Client: This site mixes greasy side chains and an exposed strand edge with several arginines. How does an antibody satisfy both oil and charge? The target is a bacterial DUF5615 domain-containing protein: MFNHKIPALYLNENIPIRLVHILSLDGIEAVHTVEAGNRGVTDQFQLEYAVDRGCILVTHNRRDFRQLHAEWMQEGRSHYGILVMSHDEPENLAERIRRFFKDIYPTLTPPFCESPPA
My starting Fv is: VH: QVQLVQSGAEVKETGESLNISCKVSGNFATASIISWVRQMPGNGLEWMGRIFIALLDTNYRPSFQGHVTISADKSTSTAYLQWRSLKASDTAMYYCARDKFDPGFFALDSSALDIWGQGTMVTVSS VL: EIVMTQSPLTLPVTPGAPASISCRSSQSPLDEDDSPDADWYLQKPGQSPQLLIYLTKFRDSGVPDRFSGSGSGTDFTLKISRVEAEDVGVYYCMQDDEDYDFGQGTRLEIK

In silico complex, binder last:
Amino acid sequence: MFNHKIPALYLNENIPIRLVHILSLDGIEAVHTVEAGNRGVTDQFQLEYAVDRGCILVTHNRRDFRQLHAEWMQEGRSHYGILVMSHDEPENLAERIRRFFKDIYPTLTPPFCESPPA
Amino acid sequence: QVQLVQSGAEVKETGESLNISCKVSGNFATASIISWVRQMPGNGLEWMGRIFIALLDTNYRPSFQGHVTISADKSTSTAYLQWRSLKASDTAMYYCARDKFDPGFFALDSSALDIWGQGTMVTVSS
Amino acid sequence: EIVMTQSPLTLPVTPGAPASISCRSSQSPLDEDDSPDADWYLQKPGQSPQLLIYLTKFRDSGVPDRFSGSGSGTDFTLKISRVEAEDVGVYYCMQDDEDYDFGQGTRLEIK
Repeated sequence: MFNHKIPALYLNENIPIRLVHILSLDGIEAVHTVEAGNRGVTDQFQLEYAVDRGCILVTHNRRDFRQLHAEWMQEGRSHYGILVMSHDEPENLAERIRRFFKDIYPTLTPPFCESPPA
Repeated sequence: QVQLVQSGAEVKETGESLNISCKVSGNFATASIISWVRQMPGNGLEWMGRIFIALLDTNYRPSFQGHVTISADKSTSTAYLQWRSLKASDTAMYYCARDKFDPGFFALDSSALDIWGQGTMVTVSS
Repeated sequence: EIVMTQSPLTLPVTPGAPASISCRSSQSPLDEDDSPDADWYLQKPGQSPQLLIYLTKFRDSGVPDRFSGSGSGTDFTLKISRVEAEDVGVYYCMQDDEDYDFGQGTRLEIK
């Protein structure tokens, strides 16, 4: 159980849709791309959609979303986070997300924008 | 500023125990995933295993499992590499290294090793 | 369990010339969204390794833009557009999956 408020997740279209149900058992709200009616739209749109709803975006696509993240930081834009995971069984993905919210997320201060200068 | 500071060089004999350390300082120290990497004299880099300090969760390369112990002290954000009985073949430079941490872009499974300690030379003589 | 095979193992280069280092993963080819990534490190003489390129093509902070990375399937390439004296050292590729598998290294030398 989490003793702090956690944001909902926006699951990109290649993430297993069954993960929505598994996460709900831990009190983690998630919306899948298919459920939102956003199948086949651009990665830019997906991140904007997540931001509009205060969601963390979850994806398997490291390369494309790393580039998009870098572009947004250069443009002075912000988002609530992008979580990248390798393909795995939905139960294993849920466990990784649970660990993230338990032990990493409380140390963060969203929304995320360009890092402070060194 | 994030830094990894390792304990000093060690000269030991075969059969002795050893514990070397890697202290993580700076932002997000407790959230660090720390790997240990061996470099035998004149050779390349070998990943040994890692620890997620916040969870004390370890993963070993199978060839190193049972031969070393990776651990951490969460309160000091310090990772450790331990031997119960050193062999001459343990003579090597040992680095700790941290998974790249980007507050807005998280790779939960693994990531590149963006910050490295200065290395700890371990010399084991017979 | 993955073998990363680098080529060449020794690379003598004239100052100012381009350099190219190849790395191949023994992992089976995957689809576009599941393709493996590689990272690149430089270990200068007497120093700890330093990250140059992550996720196949992104430069780490402070890395000069003469360094670039690319990949197709399980084949990865590091390019240096114009080699400088400070680039001398051993270059390692690594696949950043659950096990971190380093290549055997490529020693870059100035002729």

Consultant: All structures and binding changes here come from prediction, not lab measurement. Numbering is sequential along each chain. HC and LC mark the antibody's heavy and light chains; unmarked residues are the target's. The reference is the best design so far, initially your Fv.

Client: True or false: LC p.Ser35Trp is predicted to bind less tightly than the reference.

Consultant: True. In CDR-L1, serine only grazes Arg63. Tryptophan hydrogen-bonds to it through its backbone, but LC Pro36 loses its equivalent bond, and LC Asp33 nears like-charged Asp64. The ring apparently earns nothing.

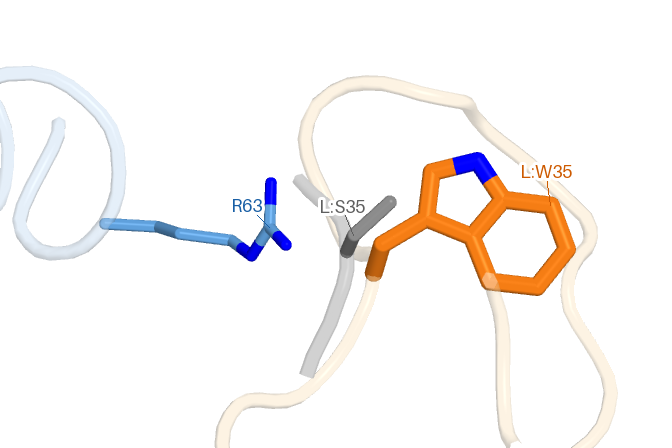
LC p.Ser35Trp beside Arg63, with the old binder laid onto the new pose (old side chain gray, new orange, target blue). Throughout, dashed lines are the polar contacts of just the one model drawn; the text counts only contacts that most of the models share.

Client: Should HC p.Leu108Glu go into affinity maturation?

Consultant: Optional; predicted binding is about unchanged, so the reference stays. This CDR-H3 position trades contact with Leu83, Met85 and Phe100, and backbone bonding to Val84, for a salt bridge with Arg96. Gain and loss plausibly cancel.

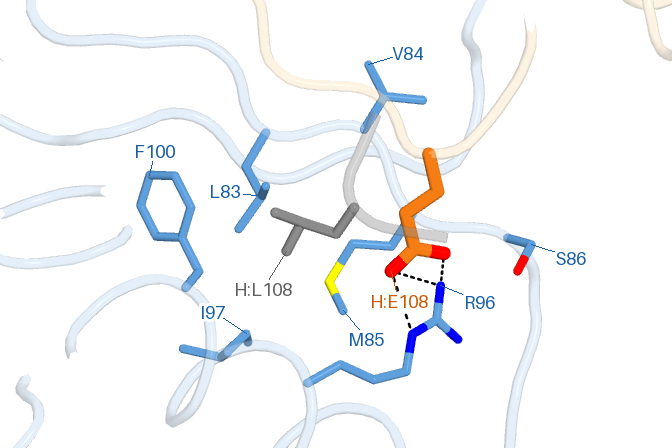
HC p.Leu108Glu among Leu83, Val84, Met85, Arg96 and Phe100.

Client: Should I expect HC p.Gly104Asp with LC p.Tyr54Phe and p.Phe58Tyr to change binding?

Consultant: Yes, for the worse, in the prediction. The CDR-H3 aspartate merely keeps glycine's backbone bond to Ile82. Framework LC 54 loses its hydroxyl and its hold on Arg66, a possible cause, while LC 58 in CDR-L2 slides from Arg66 and Gln67 to Ala70.

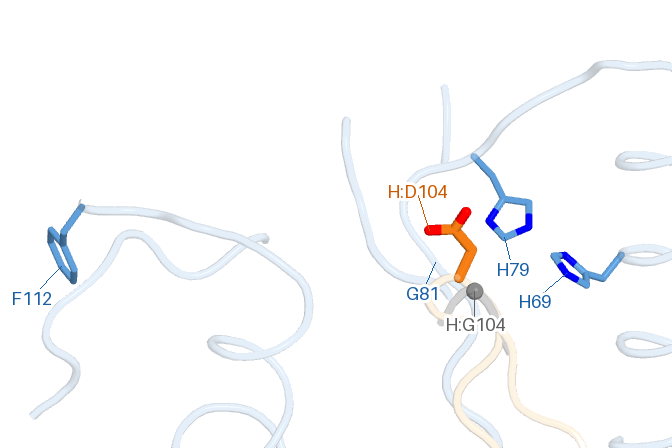
HC p.Gly104Asp near His69, His79, Gly81 and Phe112.

Client: Which way does predicted affinity move with HC p.Phe28Ile plus LC p.Asp33Gln and p.Tyr54Arg?

Consultant: Sharply downward, with no trustworthy pose. In the reference, HC Phe28 of CDR-H1 rests against Thr107 and Leu108, LC Asp33 brushes Asn14, and LC Tyr54 bonds to Arg66. An arginine facing Arg66 could repel it, but no swap is isolated.

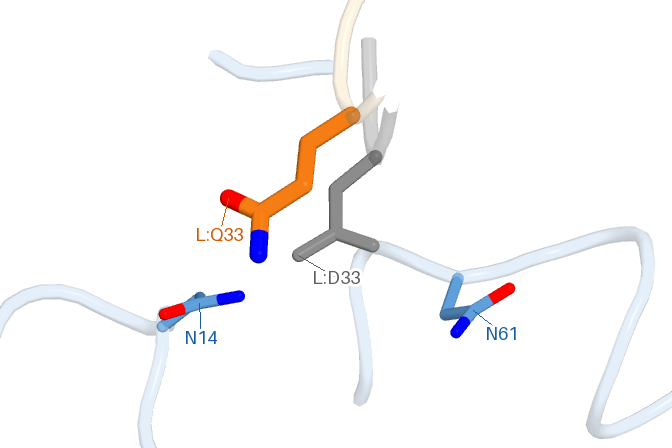
LC p.Asp33Gln near Asn14 and Asn61, with the variant laid onto the earlier pose.

Client: Where does HC p.Gly104Phe with p.Ser110Pro and p.Ser111Asp land against the reference?

Consultant: Above it in predicted binding, so it becomes the reference. HC Phe104 keeps the Ile82 backbone bond and adds ring contact with Tyr80 and Gly81. HC Asp111 pairs with Arg66, where serine had no steady partner. HC Pro110, like its predecessor, only skims the target. Either the ring or the charge could explain the gain.

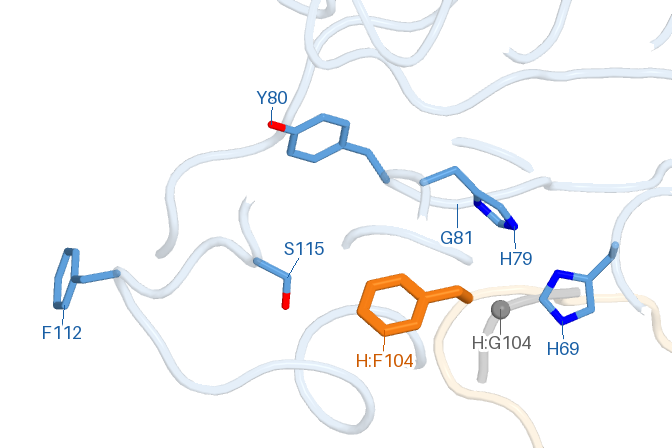
HC p.Gly104Phe near His69, Tyr80, Gly81 and Phe112.

Client: True or false: HC p.Phe105Leu with p.Phe106Ile and p.Leu108Glu weakens predicted binding.

Consultant: False; it strengthens, and all three carry forward. HC Leu105 retains Arg66, His69 and Ile82 but releases Phe65 and Val84. HC Ile106 preserves the backbone pairing with Ile82 and Val84 and still meets Leu83 and Phe100. HC Leu108 has no steady contact in this reference, so glutamate's Arg96 bridge may now come without the earlier cost.

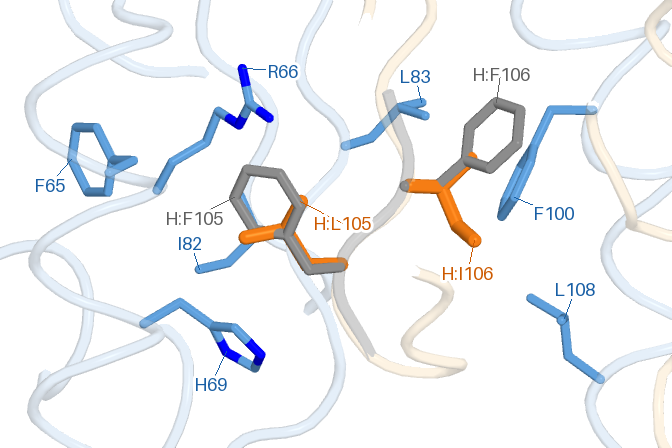
HC p.Phe105Leu and p.Phe106Ile among Arg66, His69, Ile82, Leu83 and Phe100.

Client: Should HC p.Leu105Pro with LC p.Tyr54Phe and p.Phe58Ile go into maturation?

Consultant: No; predicted binding falls steeply, and the pose is unreliable. Proline replaces the leucine lying between the strand-pairing positions HC 104 and 106, and could distort that backbone. However, the reference's LC Phe58 lines Ala70, Glu71 and Gln74, and LC Tyr54 grazes Ala70, so blame remains uncertain.

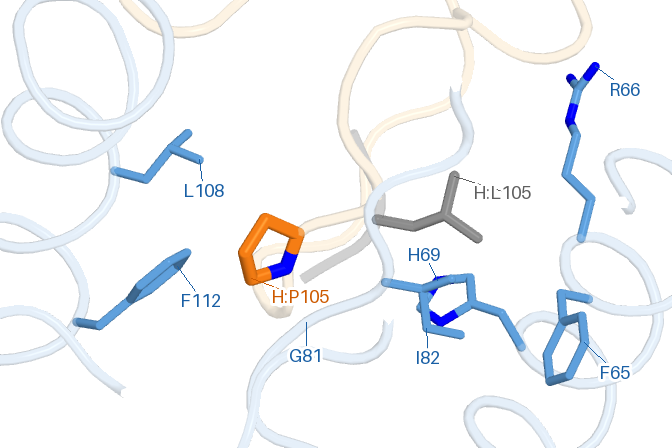
HC p.Leu105Pro near Phe65, Arg66, His69 and Ile82.

Client: Should I expect HC p.Leu55Tyr to leave binding intact?

Consultant: Expect a change for the better; this becomes the reference. Both side chains at this CDR-H2 position lie against Arg99, Asp103 and Ile104. Leucine's backbone bond to Arg99 goes, while tyrosine bonds to the Phe100 backbone. A ring with a polar tip seems to suit this partly charged helix face.

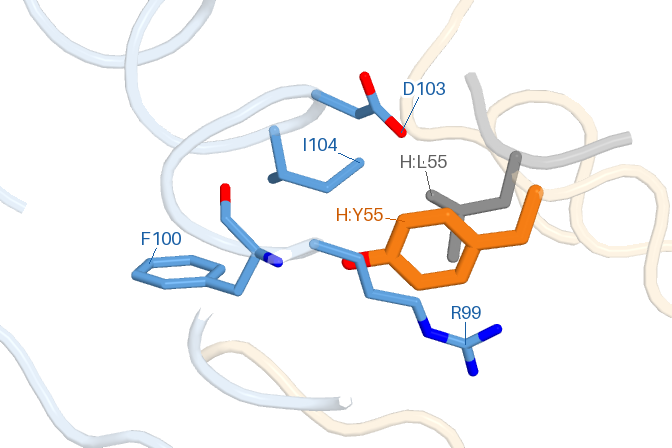
HC p.Leu55Tyr against Arg99, Phe100, Asp103 and Ile104.

Client: Which way does predicted affinity move with HC p.Ala31Leu, p.Ala107Thr and p.Asp109Gly?

Consultant: Upward, making a new reference. In CDR-H1, alanine reaches only Ile104, whereas leucine also covers Thr107 and Leu108. HC Thr107 adds Arg66 to alanine's Val84 contact. HC Gly109 largely relinquishes Arg62, while neighbouring HC Glu108 gains backbone pairing with Val84 and contacts with Met85 and Ser86. Fuller hydrophobic cover and a more flexible loop may both contribute.

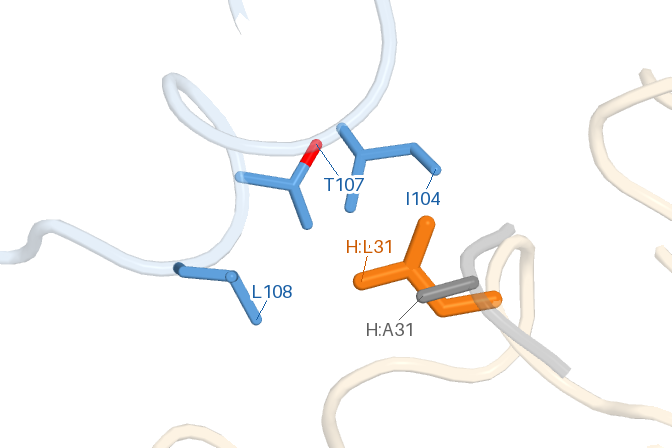
HC p.Ala31Leu beside Ile104, Thr107 and Leu108.

Client: Where does HC p.Phe28Tyr with LC p.Leu30Val and p.Asp97Val land?

Consultant: On par in predicted binding; the reference stands. Tyrosine meets Thr107 and Leu108 just as phenylalanine does. Before and after, LC 30 has no steady partner and LC 97 only brushes Arg62, consistent with little effect.

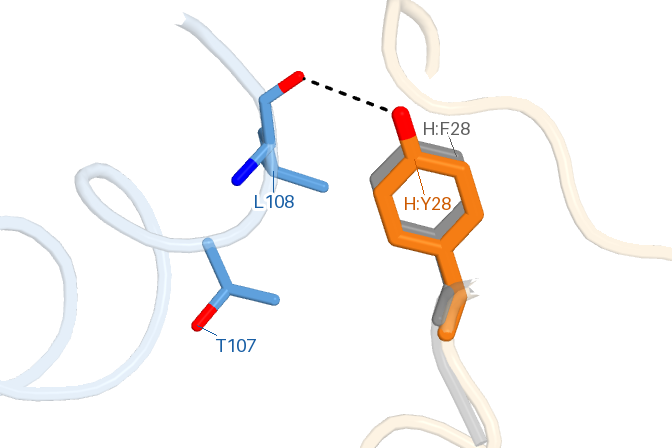
HC p.Phe28Tyr beside Thr107 and Leu108.

Client: True or false: HC p.Phe101Tyr and p.Phe104Tyr with LC p.Asp37Tyr lower predicted affinity.

Consultant: True. HC 101 nearly loses Leu108, and HC 104 shifts from Gly81 toward Pro111 and Phe112. LC 37 still bonds to Gln67 but forfeits its Arg63 salt bridge. The new hydrogen bonds apparently cannot repay the lost packing and charge pairing.

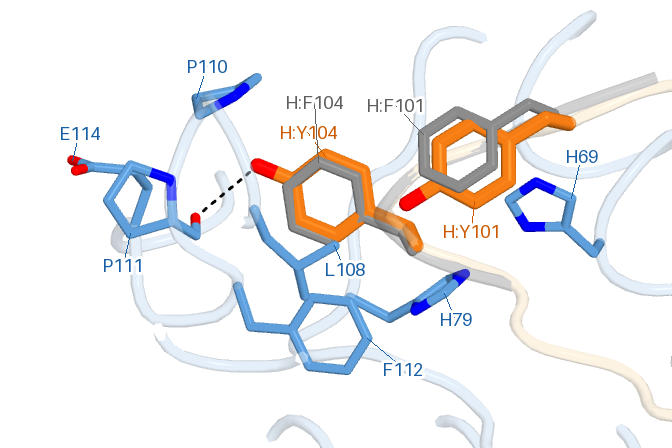
HC p.Phe101Tyr and p.Phe104Tyr near Leu108, Pro111 and Phe112.

Client: Should HC p.Tyr55Gln, p.Leu105Phe and p.Pro110Asp go into maturation?

Consultant: No; together they undermine predicted binding. HC Phe105 reaches more of the target than leucine, including Phe65 and Val84, and HC 110 keeps its backbone bond to Arg62. But HC Gln55 loses Ile104, as does HC Phe52. Uncovering that hydrophobic side chain may outweigh the gains.

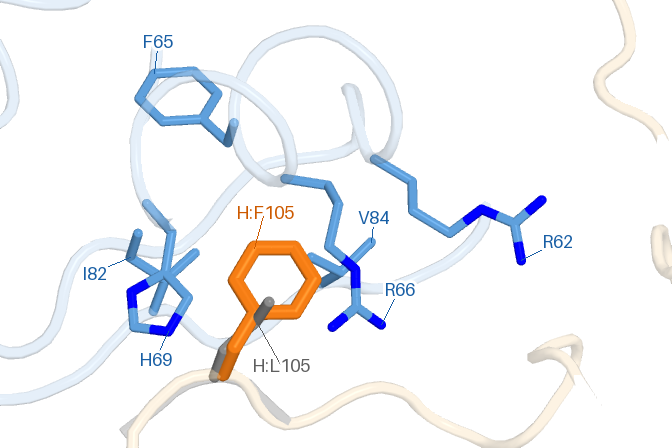
HC p.Leu105Phe among Phe65, Arg66, His69, Ile82 and Val84.

Client: Should I expect HC p.Leu31Glu and p.Leu105Lys with LC p.Ser35Arg to change binding?

Consultant: Yes, the predicted change is for the worse. HC Glu31 bonds to Thr107 but abandons Leu108. HC Lys105 keeps leucine's neighbours, Arg66 included, and LC Arg35 keeps only serine's backbone bond to Arg63. Positive charges beside arginines, and an acid on a greasy patch, are plausible liabilities.

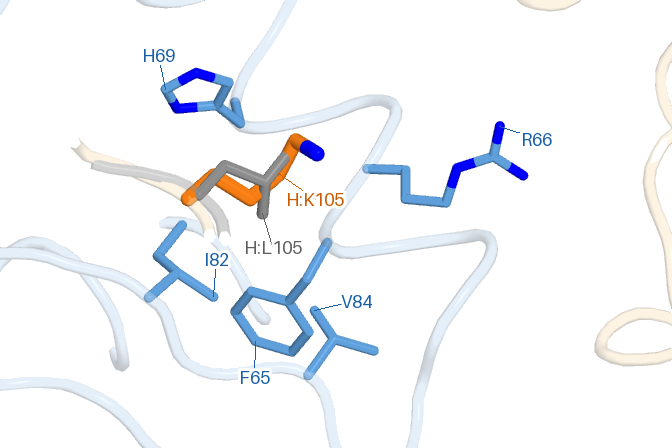
HC p.Leu105Lys among Arg66, His69 and Ile82.

Client: Which way does predicted affinity move with HC p.Tyr55Lys, p.Phe101Asp and p.Ile106Met?

Consultant: Far downward. HC Met106 reproduces isoleucine's contacts, but HC Lys55 lets go of Arg99, Asp103 and Ile104, and HC Asp101 loses Leu108. HC Phe28 also detaches. Replacing rings with charges probably loosens the hold on this helical patch.

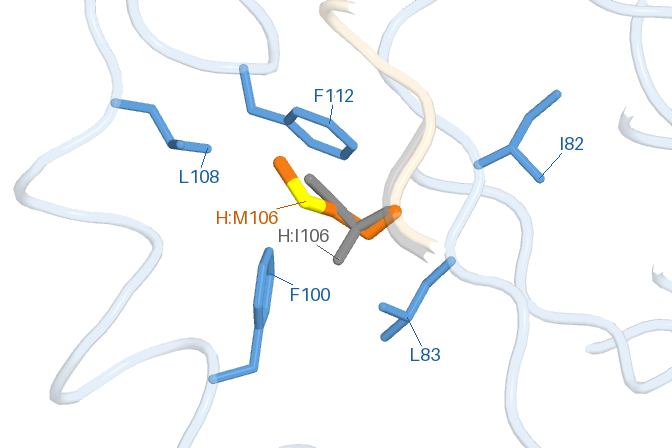
HC p.Ile106Met among Ile82, Leu83, Phe100 and Leu108.

Client: Which design comes out best, and what does this target want?

Consultant: The ninth trial's, with far better predicted binding than the start, a confidently modelled interface and an unchanged LC: VH: QVQLVQSGAEVKETGESLNISCKVSGNFATLSIISWVRQMPGNGLEWMGRIFIAYLDTNYRPSFQGHVTISADKSTSTAYLQWRSLKASDTAMYYCARDKFDPFLITEGPDALDIWGQGTMVTVSS VL: EIVMTQSPLTLPVTPGAPASISCRSSQSPLDEDDSPDADWYLQKPGQSPQLLIYLTKFRDSGVPDRFSGSGSGTDFTLKISRVEAEDVGVYYCMQDDEDYDFGQGTRLEIK

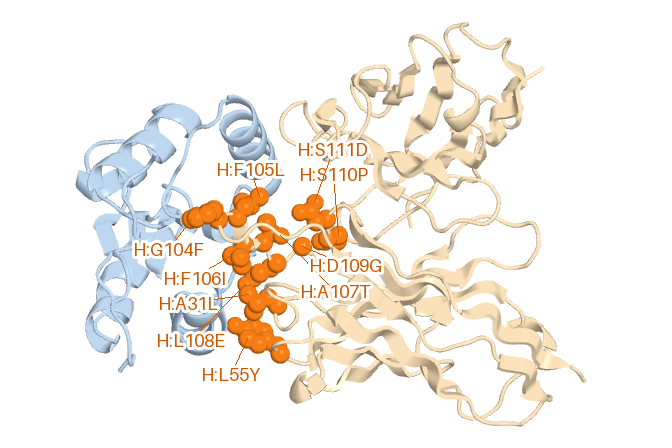
The final complex, target pale blue and binder pale orange, with side chains that differ from the start as orange spheres.

Consultant: The predictions favor a CDR-H3 whose backbone pairs with Ile82 and Val84 through HC 104, 106 and 108, with phenylalanine at HC 104 and branched hydrophobic residues at HC 105 and 106. Around Ile104, Thr107 and Leu108, they favor rings at HC 28, 52 and 101, leucine at HC 31 and tyrosine at HC 55, the only improvement isolated. Acids fit the arginines: HC Glu108 for Arg96, HC Asp111 and LC Asp96 for Arg66, and LC Asp37 for Arg63.

They argue against tryptophan at LC 35 and, from combined swaps only, against charges on the hydrophobic patch, positive residues beside Arg63 or Arg66, proline at HC 105 and replacing LC Tyr54.